The target is a thioredoxin-dependent peroxiredoxin from Flavobacteriales.

Target sequence: MLTVGDKLPQFELLNQDGDKVQSKSFLGKKLVIFFYPKASTPGCTTEACNLNDNLAELTKEGYQLIGISADPVPAQRKFHEKNAFQFPLLSDESKETLEKFGVWIMKNFMGREYMGVMRTTFIFDEKGICTRVIDKVKNKTAARQILKES

Starting minibinder sequence: DLEEILRNYRSMSLYELREAIYRYLMRFLEEIERRLREEGFNESKIRAFIEDIRADIKDFFEFLKENVNDPKEAMEQFLDEGGELLEDLEDFR

All structures and binding effects here are model predictions, so experiments might show something different.

Swapped into the starting binder, L6→V, F41→V and D59→M boosted predicted binding. In helix 3, D59 had rested against the target's P42, and the longer, uncharged methionine reached target T45 too, plausibly a better match for these small, partly nonpolar residues. Binder E81 also settled against P42. V6 kept the leucine's contact with target R112, while loop position 41 had no stable contact before or after. No single substitution could be credited, and all three entered the parent sequence.

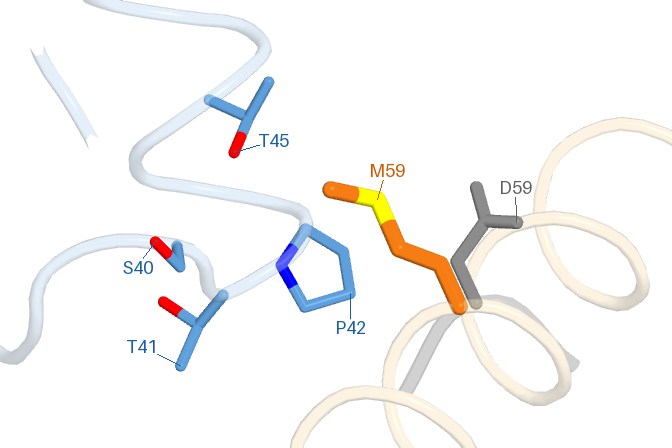
D59→M beside target S40, T41, P42 and T45, with the old side chain in gray, the new one in orange and target residues in blue. The close-ups each come from a single predicted structure, whose polar contacts are dashed; the discussion ignores those that don't recur across predictions.

Next came L79→V, E81→Q and D91→T, and predicted binding worsened sharply. In helix 4, L79 had lain against target F109, R112 and Y114, but the shorter valine missed R112, suggesting that this position needed reach. Binder L2 also lost F109. Q81 stayed on target P42, and T91 gave up a faint contact with target K138. The parent sequence was kept.

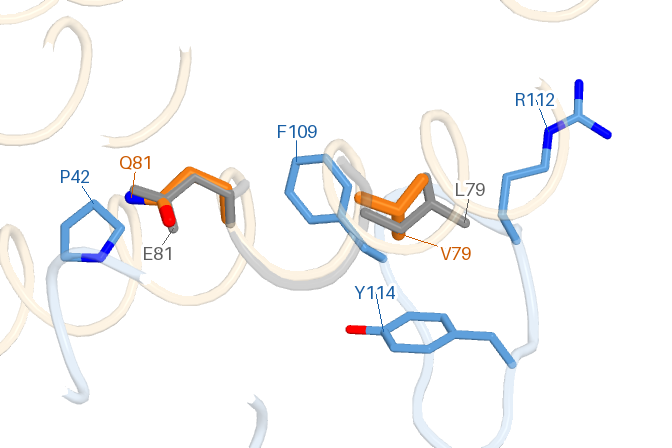
L79→V and E81→Q with target P42, F109, R112 and Y114.

The bottom line on L2→F, D80→F and G82→F was poorer predicted binding, so none was kept. F2 touched target F109 and M110 as leucine had. F80 lay against target P37 and Y114 but could not replace the aspartate's salt bridge to target K107 or its hydrogen bond to Y114. Where G82 had only grazed F109, F82 pressed on it and M110, while binder Y24 and F28 lost hold of F109. The new ring may have crowded them out.

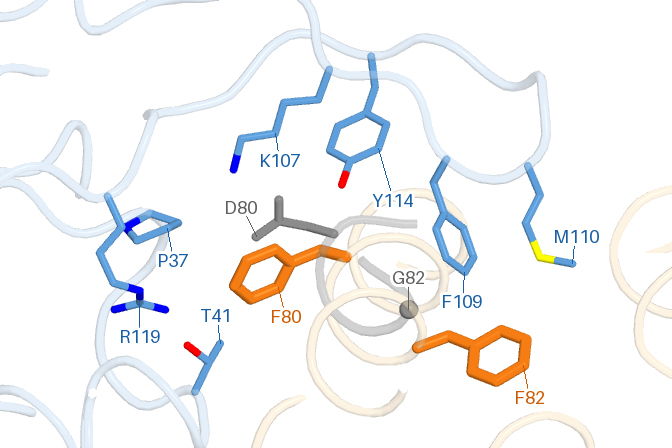
D80→F and G82→F among target P37, K107, F109, M110 and Y114.

Relative to the parent sequence, a mutant with E3→Q, E76→Q and L79→F was predicted to bind about the same. Q3 gave up a salt bridge to target R112, Q76 made fuller contact with target Y114, and binder F28 lost target F109. Unlike valine, F79 preserved the leucine's contacts with F109, R112 and Y114. Either these changes mattered little or they offset one another, and the parent sequence stayed.

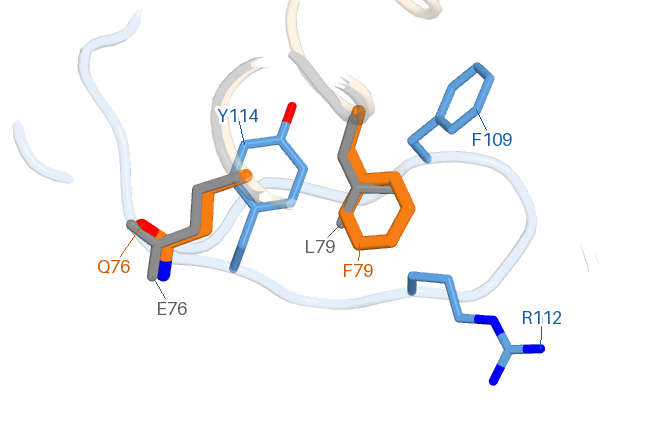
L79→F and E76→Q with target F109, R112 and Y114.

With L2→D, D56→N and E66→K, predicted binding weakened greatly, and the mutant was dropped. D2, in helix 1, still touched target M110 but lost F109, as did binder Y24 and F28. A carboxylate was probably a poor neighbor for this oily patch. K66 replaced a salt bridge to target K78 with a charge that would tend to repel it. N56 sat against target P42 just as aspartate had.

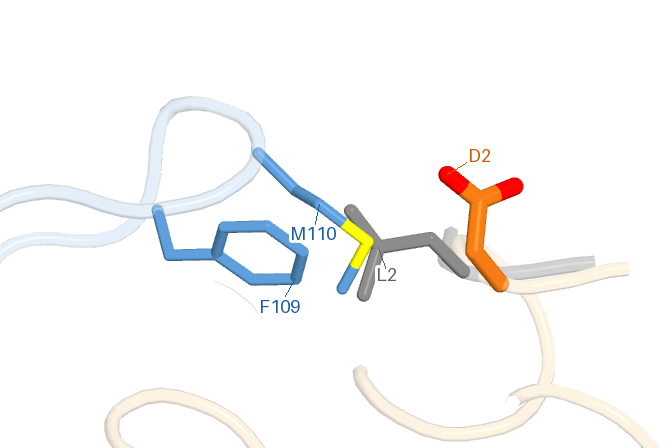
L2→D beside target F109 and M110.

Introduced into the parent sequence, F63→N, G82→D and E84→Q severely impaired predicted binding and were discarded. The complex could not be modelled reliably, leaving only the old contacts as clues. F63 had spread its ring over target K38, S40 and T41, a surface asparagine would struggle to cover. E84 had formed a salt bridge with target R119, which neutral glutamine cannot do, and D82 would have put a charge beside target F109.

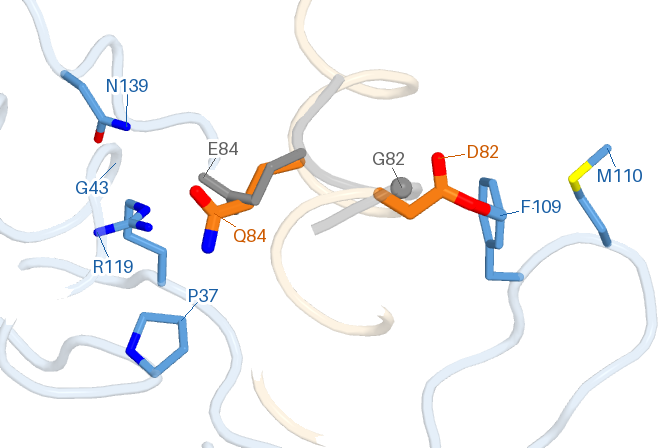
E84→Q and G82→D with target P37, F109, M110 and R119.

Another mutant combined L2→F, E73→A and E84→D, and its predicted binding worsened. A73 lost the salt bridge to target K38, whereas D84 kept the one to target R119. F2 again held target F109 and M110, though binder F28 slipped off F109. Binder R10 also came close to target R112, bringing two positive charges together. Less favorable electrostatics may explain the decline, and the parent sequence was retained.

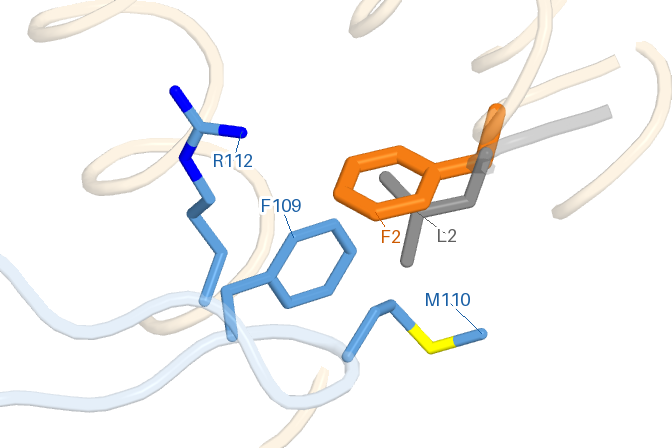
L2→F with target F109, M110 and R112.

For D56→N, M75→Y and G83→Y, the bottom line was improved predicted binding. G83 had only brushed target F109, but tyrosine reached target K107, where an aromatic ring can lie along the lysine's hydrocarbon chain. Y75 lightly touched target R112, where methionine had made no lasting contact. N56 remained on target P42, and binder L2 lost F109. Y83 offered the most visible explanation, although it was not tested alone. This mutant became the parent sequence.

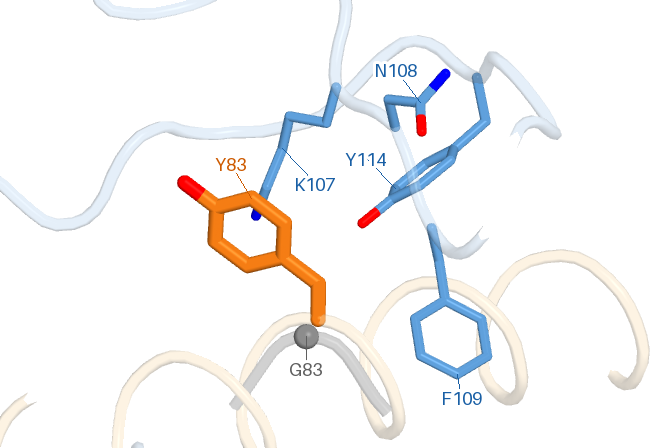
G83→Y with target K107, N108, F109 and Y114.

Compared with the new parent sequence, Y24→E, E84→K and E90→A gave far worse predicted binding and were not kept. E24, in helix 2, lost the tyrosine's contact with target F109. K84 reversed the charge that had paired with target R119 and merely skimmed target W104 and M115, while A90 lost a marginal contact with target K136. The binder shifted on the target: its F78 picked up F109, but L79 left F109, L2 left target M110 and M59 left target T45.

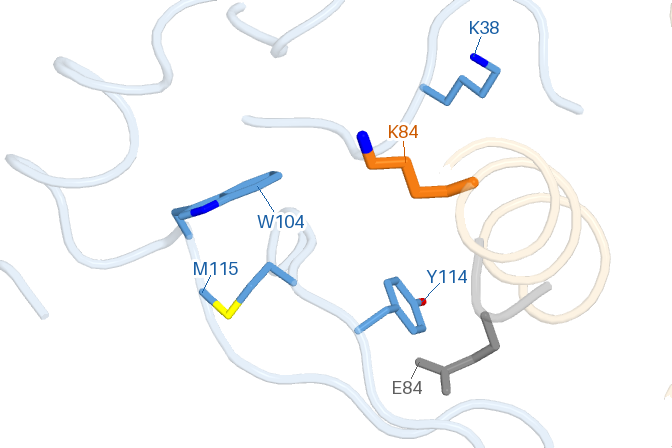
E84→K with target K38, W104, Y114 and M115, with the old binder laid onto the new pose.

With F78→W, D80→K and L86→Q, predicted binding fell steeply, and the parent sequence stood. K80 still touched target Y114 but, like F80 earlier, lost the hydrogen bond to it and the salt bridge to target K107. W78 lost a slight contact with target F109, Q86 only grazed that ring where leucine had leaned on it, and binder F28 and L79 left it too. Binder E73 also parted from target K38. New contacts, including salt bridges from binder E66 and E84 to target K82 and K107 respectively, apparently could not compensate.

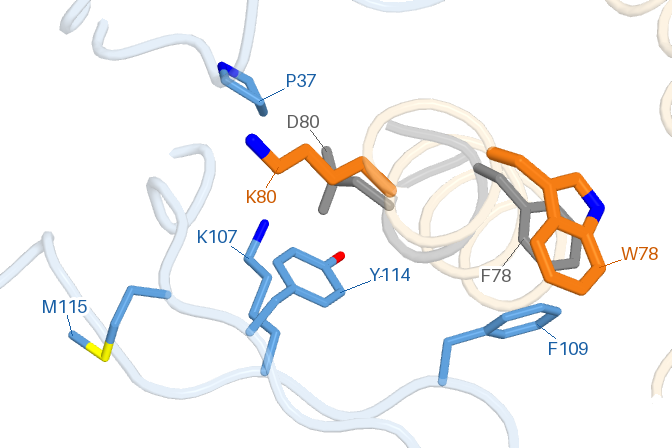
D80→K and F78→W with target P37, K107, F109, Y114 and M115.

Placed in the parent sequence, F63→Y, L79→Y and Y83→E strongly impaired predicted binding and were set aside. Y63 kept target S40 and T41 but lost K38, and binder F28 lost target F109. Yet Y79 retained its contacts and added a hydrogen bond to target R112, while E83 added a salt bridge to target K107. The contacts did not readily explain so large a drop, though the cost of pulling polar groups out of water may have contributed.

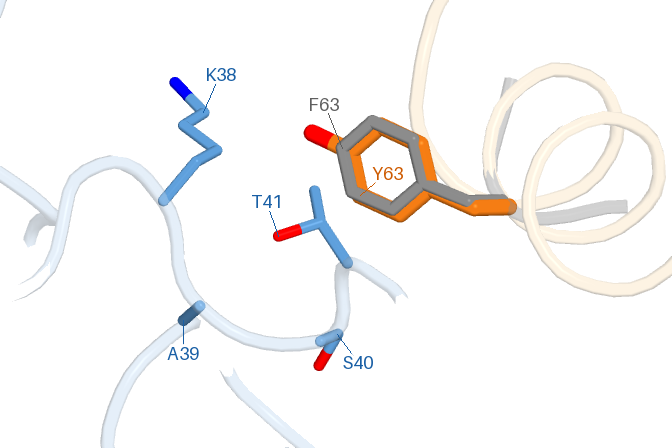
F63→Y beside target K38, A39, S40 and T41.

When Y24→E, Y75→T and E90→Q were tried, predicted binding worsened greatly, leaving the parent sequence in place. E24 again lost target F109, while T75 and Q90 lost light contacts with target R112 and K136 respectively. The binder shifted, pulling its L2 off target M110, V6 off R112 and N67 out of a hydrogen bond with target K78. Binder E84 picked up target P37 and K107. Both mutants carrying Y24→E moved, suggesting that the tyrosine helped seat the binder.

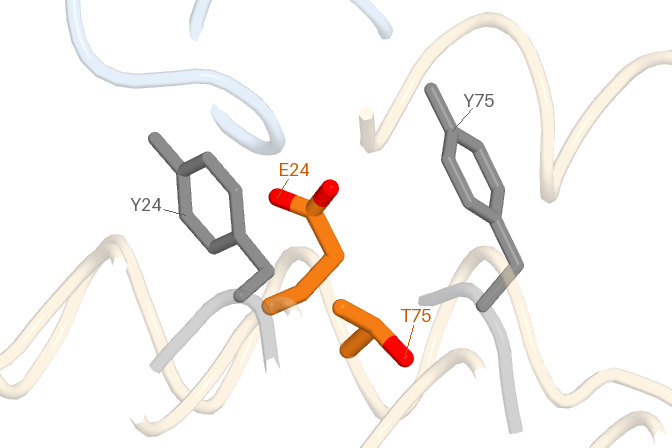
Y24→E and Y75→T, with the old binder laid onto the new pose and no target residue close enough to draw.

The bottom line on V6→I, D52→E and L86→T was essentially unchanged predicted binding. I6 touched target R112 as valine had, the longer E52 kept the salt bridge to target K140 and also lay against that lysine, and T86 maintained the leucine's contact with target F109. Each position went on doing its job, and the parent sequence was not replaced.

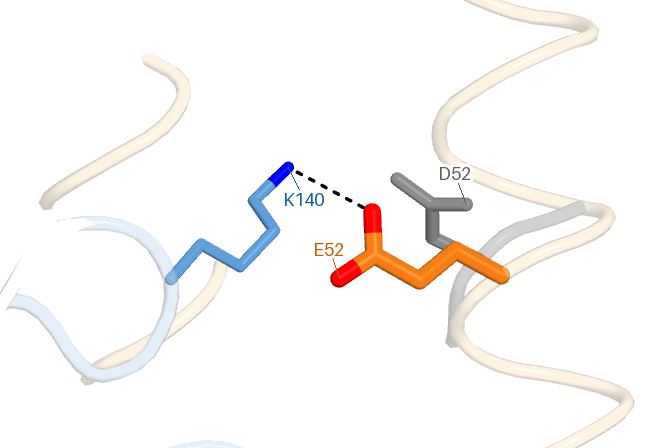
D52→E beside target K140.

Relative to the parent sequence, M59→W, G82→Y and L86→V gave much worse predicted binding and were not adopted. W59 kept target P42 and hydrogen-bonded to the backbone of target S40, but lost T45. V86 scarcely reached target F109. Y82 pressed on F109 and M110, and binder Y83 also gained F109, but binder Y24, F28 and L79 all lost it. As with F82, a ring in place of glycine seemed to displace F109's existing partners.

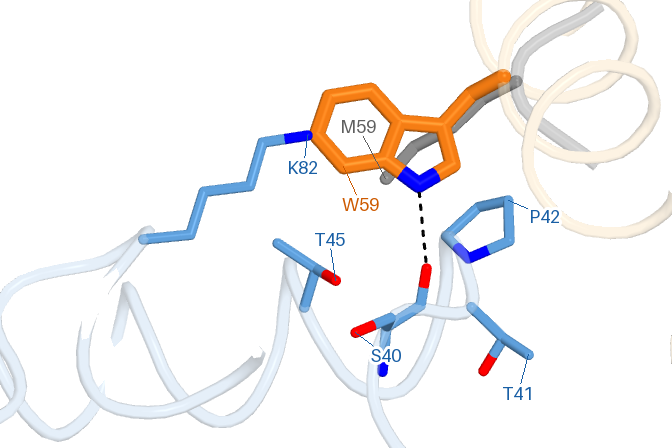
M59→W with target S40, T41, P42, T45 and K82.

With M59→I, F63→L and E84→L, predicted binding weakened drastically, and no dependable pose emerged. Isoleucine may have lacked methionine's reach across target P42 and T45, and leucine the broad face that F63 had offered target K38, S40 and T41. L84 could not form the salt bridge to target R119. None was carried forward.

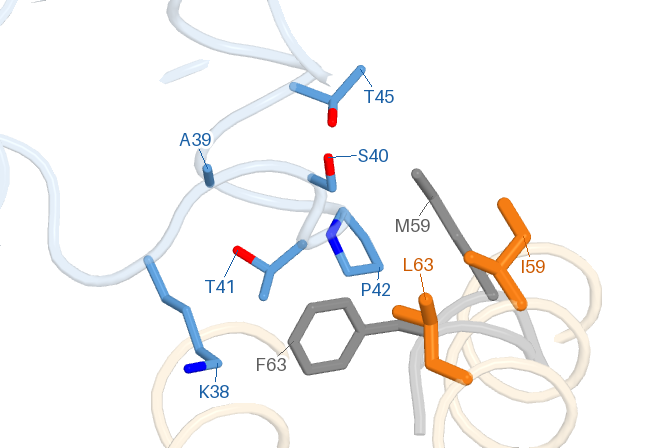
F63→L and M59→I with target K38, S40, T41, P42 and T45.

The best design overall carried L6→V, F41→V, D56→N, D59→M, M75→Y and G83→Y. It had a confidently modelled interface and was predicted to bind far better than the starting binder.

Final minibinder sequence: DLEEIVRNYRSMSLYELREAIYRYLMRFLEEIERRLREEGVNESKIRAFIEDIRANIKMFFEFLKENVNDPKEAYEQFLDEGYELLEDLEDFR

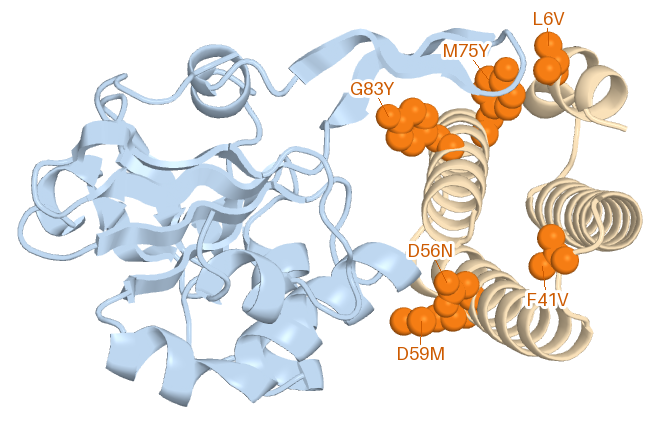
The whole final complex, with the target in pale blue, the binder in pale orange and side chains that differ from the start as orange spheres.

Since every mutant combined substitutions, the preferences at single positions remained inferences. The predictions favored a largely nonpolar cradle for target F109, built from binder Y24, F28, L79 and L86, with L2 on neighboring M110. Position 79 appeared to need a long hydrophobic side chain, leucine or phenylalanine, while 86 tolerated threonine. Across the target's K38 to T45 stretch, they favored binder F63 and a flexible, uncharged M59, with F60 also on P42. Around these patches, they favored acids facing the target's positive charges: binder D80 for K107, E84 for R119, E73 for K38, and either aspartate or glutamate at 52 for K140. Tyrosine at 83 appeared to suit K107 as well.

The predictions disfavored mutants that replaced binder G82 or F63, put a charge at 2 or 24, or removed the acid at 80 or 84. Extra hydrogen bonds and salt bridges did not rescue designs that had lost their existing packing.